# Editing an antibody Fv against a DUF971 domain-containing protein

The target is a DUF971 domain-containing protein from Alphaproteobacteria.

Target sequence: MSSTYQSFRIEWQGIRIEIRWAPNWTNSSKYPVAHLELISDGRVKLPVTETGYRSHFTSREAVEEHGGPVAFAIAWLDHEAQSETWQCHVDQGKQLSLF

Starting Fv, with VH and VL each numbered sequentially: VH: EVQLLESGGGLVQPGGSLRLSCAASGFLFLLYDMNWVRQAPGKGLEWVSSIEEDGGDTYYADSLKGRFTISRDNSKNTLYLQMNSLRAEDTAVYYCARQSLFPLSIWGQGTLVTVSS VL: QSVLTQPPSASGTPGQRVTISCTGTSSNVGYISSVSWYQQLPGTAPKLLIYGNNKRASGVPNRFSGSKSGTSASLAISGLRSEDFADYYCGTSLSGSGVFVFGGGTRLEIK

Predicted structure:
């Protein structure tokens, strides 16, 4: 059973991303589970997903500690974007766009 | 209330083994990556190992690879560190820490491991 | 890989402001992209003060603040109080791995 999702739209490194957030994804446990989804426009690759969709079950506390679902998602993307794999992907995209 | 409680420390001879436990309560353990951090007497914090929330991926400090094994039992809300082939330089207080995305947000009080002949 | 460097000590007098630096190598910006700061009072476990470079953990007074510029991060403590005598550590999670690193720690003396 899921609770109502909030939806936020951002642009990150030129990629449009929908962030979906359910702070009370389930209410059957003593400690509610929250759910965060990142969905890139056109399902293009992100540092956290090869397919443009990323599901993350978490606690409300963890997300609120980062200032809410948008701030959490941006912090997560920024952090993982530092990887050599992502940097290589970005550089390859720049090469292709010159054509 | 959120709590982490380490146990299993003690005096052991070089070459010996110990298994540390960390009991978690007050939060949904299976949602969090968990870490071991140690601190030798009079020294700074040294990260030891981490394990992902589902027990899939584990990571170790380079100097400890092969001697220590991190594990977790999500049904018992417990984190473990198996320490083998212990050396004098492994003498330290060992802390259990919960990871919230990046920071180590909650810490236990630690358990002392002393490796001495 | 990259090492987080902190000064081994810092000092100040009550009421003053002190800053503690944490510097990573420029070869991997991810080592510094989300810095957290930890306070360890004498004889106690560390506790989280600052995360995400500049956000205070729950219950941490406003006189603690964090900042980051390039490969360097800073913890600032204003209105210095005697209870701020502690060791302070910076730390970060390495991008693309589950590895965490700490700085060497800074002992803050209140004189």
């Amino acid at each position: 059973m899921s609770s109502t999702y909030q939806s936020f739209r951002i642009e990150w490194q030129g990629i449009r991303i929908e962030i979906r957030w359910a702070p009370n994804w389930t209410n059957s446990s003593k400690y509610p589970v929250a759910h965060l989804e990142l969905i890139s426009d056109g399902r293009v690759k992100l540092p956290v997903t090869e397919t443009g969709y990323r599901s993350h079950f978490t606690s409300r506390e963890a997300v609120e500690e980062h200032g809410g679902p948008v701030a959490f998602a941006i912090a997560w993307l920024d952090h993982e974007a530092q990887s050599e794999t992502w940097q290589c992907h970005v550089d390859q995209g720049k090469q292709l766009s010159l054509f | 209330e959120v709590q982490l409680l380490e146990s299993g420390g003690g005096l052991v001879q070089p070459g010996g083994s110990l298994r540390l436990s960390c009991a978690a309560s007050g939060f949904l353990f299976l949602l969090y990556d968990m870490n071991w951090v140690r601190q030798a007497p009079g020294k700074g914090l040294e990260w030891v190992s981490s394990i992902e929330e589902d027990g899939g991926d584990t990571y170790y400090a380079d100097s400890l690879k092969g001697r220590f094994t991190i594990s977790r039992d999500n049904s018992k809300n417990t984190l473990y560190l198996q320490m083998n082939s212990l050396r004098a330089e492994d003498t330290a207080v060992y802390y259990c820490a919960r990871q919230s995305l990046f920071p180590l947000s909650i810490w236990g009080q630690g358990t002392l491991v002393t490796v001495s002949s | 890989q990259s090492v987080l460097t902190q000064p081994p000590s810092a000092s100040g007098t009550p009421g003053q402001r002190v800053t503690i630096s944490c510097t990573g190598t420029s070869s991997n910006v991810g080592y510094i992209s989300s810095v957290s700061w930890y306070q360890q009072l004498p004889g106690t476990a560390p506790k989280l003060l600052i995360y995400g470079n500049n956000k205070r953990a729950s219950g941490v007074p406003n006189r603690f603040s964090g900042s980051k510029s390039g490969t360097s991060a800073s913890l600032a403590i204003s209105g210095l109080r005697s209870e701020d005598f502690a060791d302070y550590y910076c730390g970060t999670s390495l991008s693309g791995s589950g590895v965490f690193v700490f700085g060497g720690g800074t002992r803050l003396e209140i004189k």

All structures and binding effects described here come from computation, and none has been measured.

1. VH L31I/S100Y is predicted to be very harmful. In the starting design, VH L31 rests against target F57, T58 and S59, while VH S100 grazes target A62, E65 and H66. With both edits, the Fv cannot be placed reliably on the target. Tyrosine may be too bulky beside the target helix, or isoleucine may fit poorly, but this step cannot separate the two. The starting design remains the baseline.

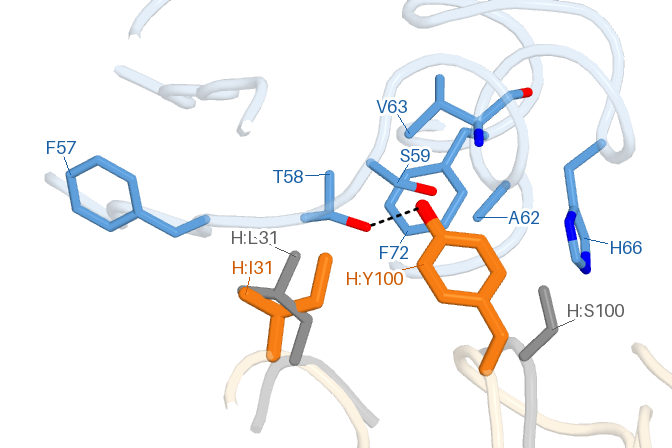
VH L31I/S100Y near target F57, T58, S59, A62, V63, H66 and F72, with old side chains in gray, new ones in orange and target residues in blue. In every panel, a dashed line is a polar contact in that particular model; the text follows the consensus of the predictions, so the two can differ.

2. With VH E53Q, the Fv is predicted to bind more tightly. The CDR-H2 glutamate has no stable partner, whereas glutamine hydrogen-bonds to the backbone of target F57, in a strand. An amide can donate a hydrogen bond and a carboxylate cannot, which may explain the gain. Elsewhere, VL Y51 loses its packing against target H66, and VL S95 its bond to the backbone of target H79. The edit joins the baseline.

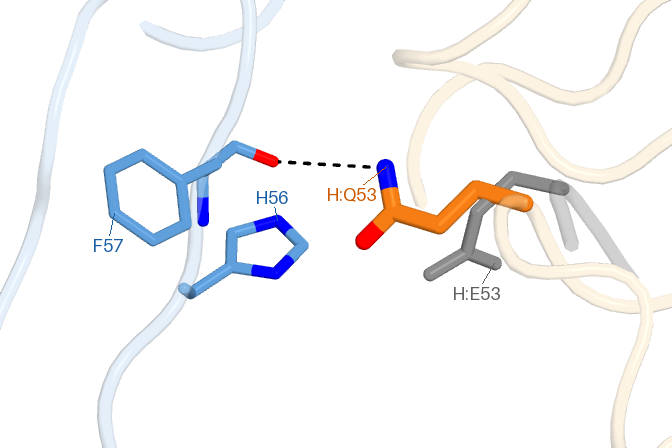
VH E53Q beside target H56 and F57.

3. VL S95A is computed to be favorable. Serine in CDR-L3 lies against target H79, E80, Q82 and S83 and hydrogen-bonds to the backbone of the last. Alanine keeps the packing and gives up the bond. Plausibly, that bond does not repay the cost of stripping water from the hydroxyl. The edit is kept.

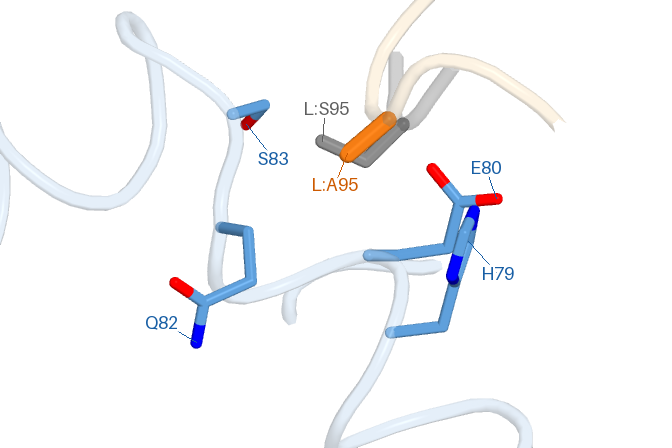
VL S95A with target H79, E80, Q82 and S83.

4. The predicted effect of VL L94I is positive. Leucine and isoleucine at this CDR-L3 position both only brush target H79, so the contacts do not explain the gain. Isoleucine is carried forward.

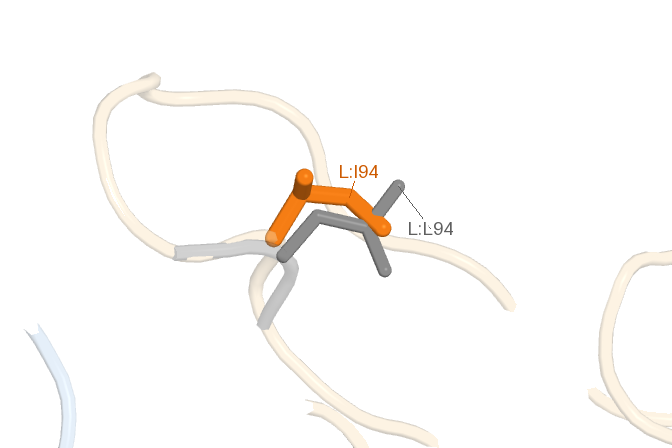
VL L94I, with no target residue near enough to be drawn.

5. VH G26N is predicted to make little difference. Glycine in CDR-H1 skims target Y31, and with asparagine the binder's backbone forms a hydrogen bond to it. A bond to this target loop may simply replace one to water. The baseline keeps glycine.

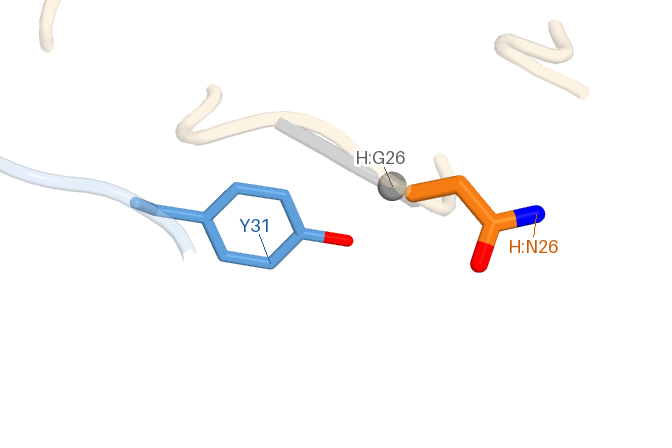
VH G26N next to target Y31.

6. VL S33G/S93K is predicted to be helpful. In CDR-L1, VL S33 hydrogen-bonds to target H79, while glycine makes only faint contact with target H79 and Q82. The backbone of neighboring VL S34 now bonds to that histidine, perhaps because glycine lets the loop settle closer. In CDR-L3, VL K93 retains the backbone bond to target H79 that serine makes, and VH F102 loses contact with target A75. Neither edit can be credited alone, and both enter the baseline.

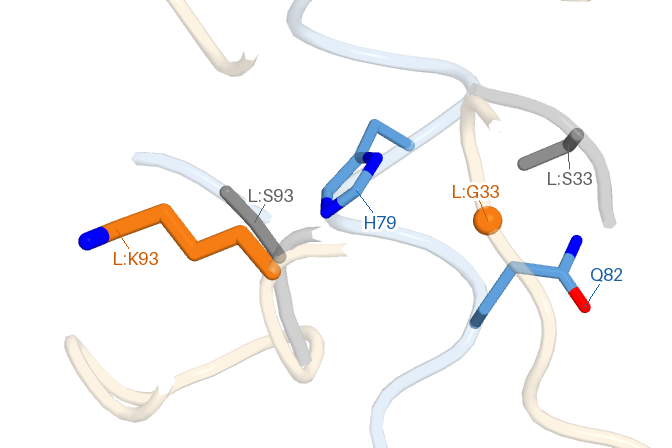
VL S33G/S93K with target H79 and Q82.

7. VL Y31R is computed to be roughly neutral. The CDR-L1 tyrosine just reaches target Q82, whereas arginine forms a salt bridge with target E84. Charge pairs at the edge of an interface often gain little because water already solvates them well, which may apply here. The edit is not kept.

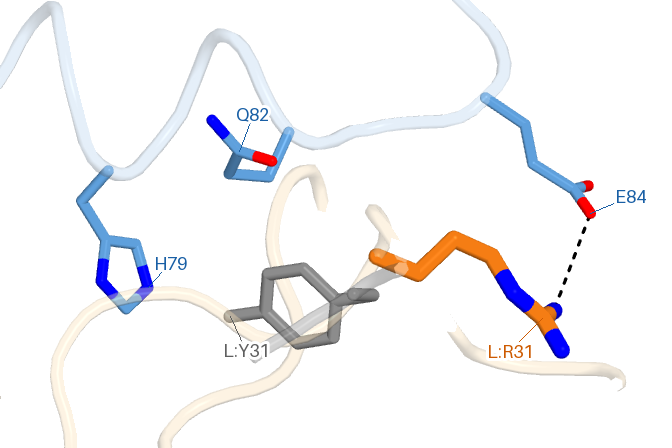
VL Y31R near target H79, Q82 and E84.

8. With VH Y32L, the Fv is predicted to bind far more weakly. The CDR-H1 tyrosine hydrogen-bonds to target S59, while leucine manages only a glancing contact with target T58. The site appears to need tyrosine's reach, ring or hydroxyl, all of which leucine lacks. Tyrosine stays.

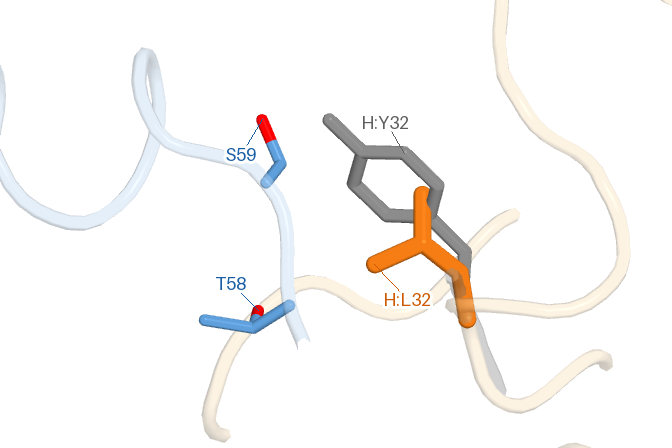
VH Y32L beside target T58 and S59.

9. VL G30P leaves predicted binding about the same. Glycine lightly touches target Q82, and proline has no lasting contact. This part of CDR-L1 seems to contribute little and to tolerate a stiffer backbone. The baseline is unchanged.

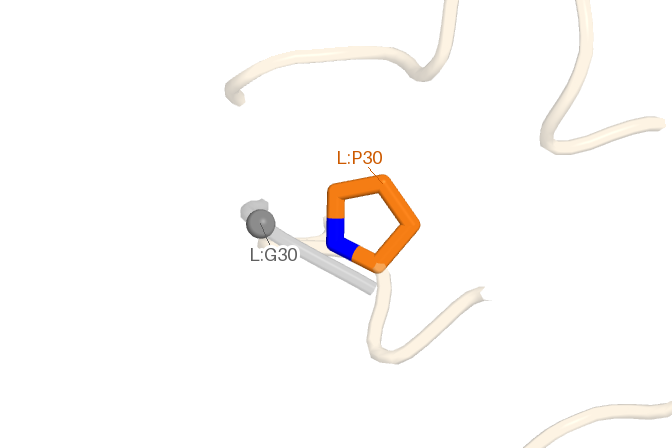
VL G30P, with the old binder overlaid on the new pose and no target residue close enough to be drawn.

10. The predicted effect of VL G33K is negative. Lysine packs against target H79 and Q82, which glycine only skims, and VH F102 regains target A75. However, the backbone bond from VL S34 to target H79 disappears. That bond is seen with glycine at VL position 33 but with neither serine nor lysine, suggesting that a side chain here obstructs a more useful backbone contact. Glycine is retained.

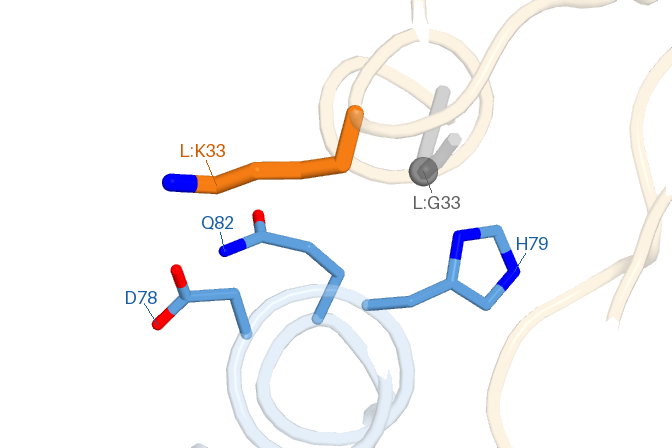
VL G33K with target D78, H79 and Q82.

11. VH F102P/VL N28D is computed to be strongly unfavorable. Phenylalanine in CDR-H3 lies against target W76 and H79, and proline keeps only the histidine. In CDR-L1, aspartate brushes target E84, a like charge, where asparagine has no stable contact. VH L101 also loses its packing with target H66, and VL A95 with target H79. Losing the aromatic ring and constraining CDR-H3 is a plausible cause, though the aspartate may contribute. Both edits are dropped.

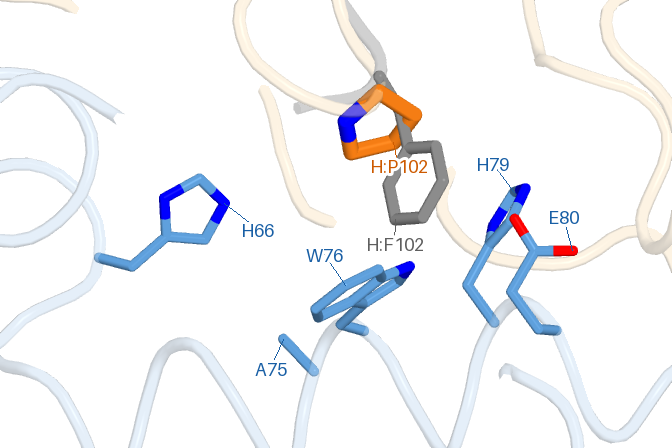
VH F102P among target H66, A75, W76, H79 and E80.

12. VL N28S is predicted to be harmless but brings no clear gain. Neither residue holds a contact with the target. Asparagine therefore seems dispensable, although serine does not test the negative charge introduced in step 11. The baseline stays as it is.

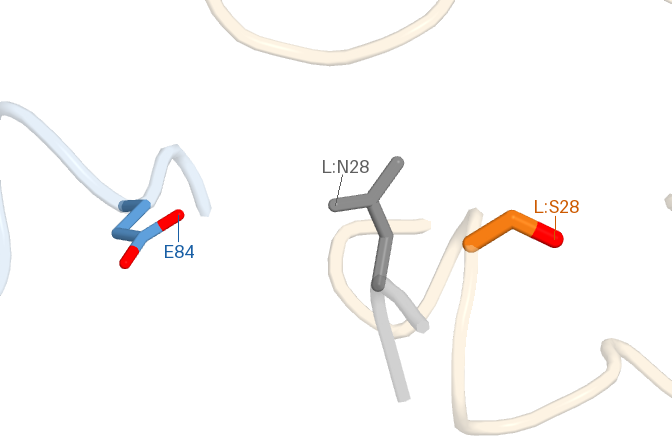
VL N28S near target E84.

13. With VH L28I/VH P103H/VL F100Y, the Fv is predicted to bind more tightly. In CDR-H1, isoleucine keeps leucine's packing against target Y31 and extends it to target P32. In CDR-H3, histidine hydrogen-bonds to target E65, where proline has no partner. VL position 100 makes no persistent contact with either ring. The new VH contacts are reasonable explanations, but no edit is tested alone. All three pass into the baseline.

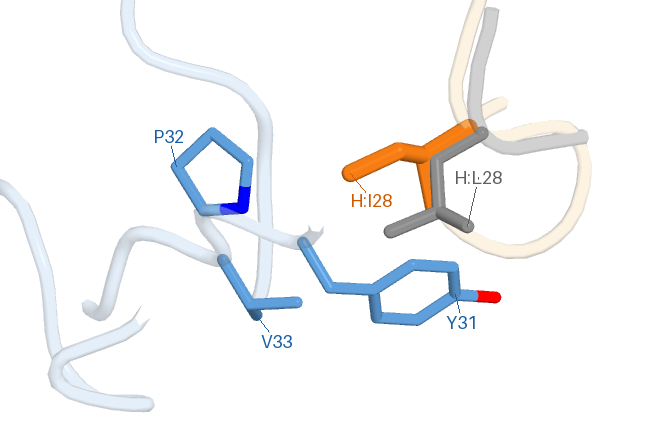
VH L28I beside target Y31, P32 and V33.

14. The predicted effect of VH Q53K/VH F102W/VL I32H is strongly negative. Lysine preserves glutamine's bond to the backbone of target F57, and histidine meets target D78, where isoleucine has no stable contact. Tryptophan keeps phenylalanine's contacts with target W76 and H79 but trades target E80 for H66 and A75. The VL G33 backbone gains a bond to target Q82. Meanwhile, VH Y32 stops packing against target S59, VH S100 loses a hydrogen bond to target E65, and VH L101 loses target H66. The larger ring may displace its neighbors, but the edits cannot be disentangled. None is kept.

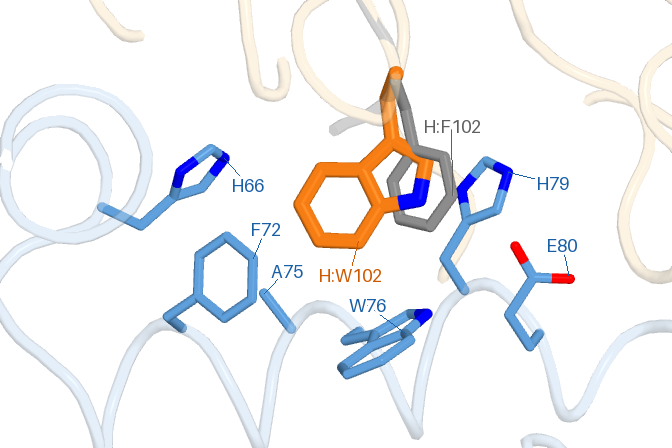
VH F102W among target H66, F72, A75, W76, H79 and E80.

15. VH L101K is predicted to be severely harmful. This CDR-H3 leucine nestles among target H66, F72 and W76, and with lysine no dependable binding arrangement emerges. Burying a charge in this largely nonpolar cluster of rings is probably too costly. Leucine stays.

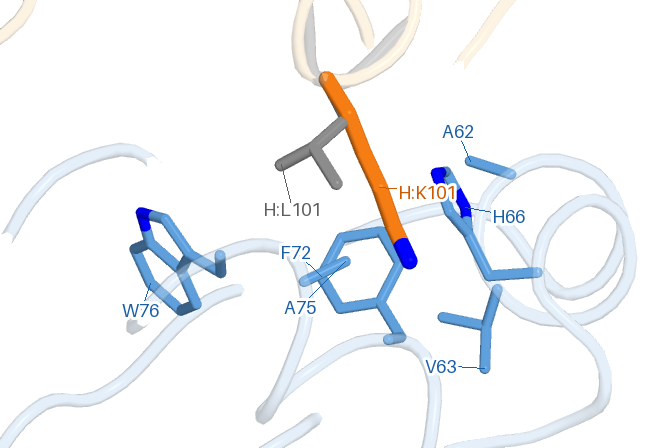
VH L101K overlaid on the earlier design's pose, with target A62, V63, H66, F72, A75 and W76.

16. VH F102Y is computed to have essentially no effect. Tyrosine preserves phenylalanine's packing against target W76, H79 and E80 and adds a hydrogen bond to the glutamate. VL K93, however, loses the salt bridge it makes with target E80 in the baseline, so the two polar contacts may cancel. The edit is not adopted.

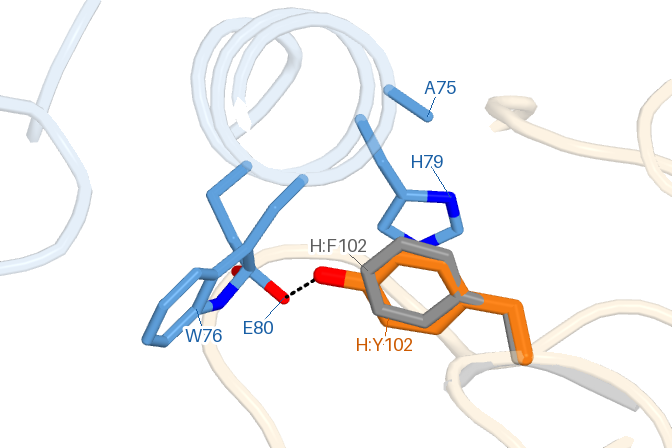
VH F102Y with target A75, W76, H79 and E80.

The best design is the baseline set in step 13, carrying VH L28I/E53Q/P103H and VL S33G/S93K/L94I/S95A/F100Y. It is predicted to bind far more tightly than the starting Fv, and its interface is modelled with confidence.

Final Fv: VH: EVQLLESGGGLVQPGGSLRLSCAASGFIFLLYDMNWVRQAPGKGLEWVSSIEQDGGDTYYADSLKGRFTISRDNSKNTLYLQMNSLRAEDTAVYYCARQSLFHLSIWGQGTLVTVSS VL: QSVLTQPPSASGTPGQRVTISCTGTSSNVGYIGSVSWYQQLPGTAPKLLIYGNNKRASGVPNRFSGSKSGTSASLAISGLRSEDFADYYCGTKIAGSGVYVFGGGTRLEIK

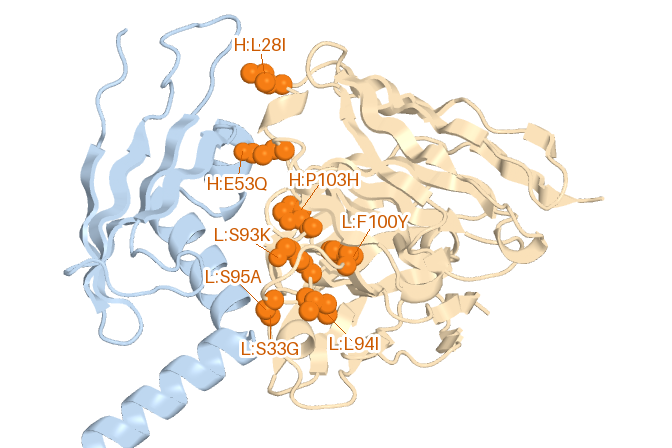
The whole final complex, with the target in pale blue, the binder in pale orange and side chains that differ from the start as orange spheres.

Against this target, the predictions favor a hydrophobic CDR-H3 lying on the helices. That means leucine at VH 101 against target H66, F72 and W76, and phenylalanine or tyrosine at VH 102 against target W76, H79 and E80. Alongside, polar VH S100 and H103 hydrogen-bond to target E65.

Along target F57 to S59, the favored design uses VH L31 for packing, tyrosine at VH 32 to bond with target S59, and a neutral amide at VH 53 to bond with the strand backbone. Around target H79 to S83, the predictions prefer small residues, glycine at VL 33 and alanine at VL 95, with the backbones of VL S34, K93 and G96 supplying hydrogen bonds. They also prefer isoleucine at VL 94, for no evident reason.

The predictions argue against lysine at VH 101 or VL 33 and leucine at VH 32. VH L31I, S100Y, F102P and F102W are suspect too, though each appears only alongside other edits. An added hydrogen bond or salt bridge brings little predicted benefit when it sits at the rim or displaces an existing one.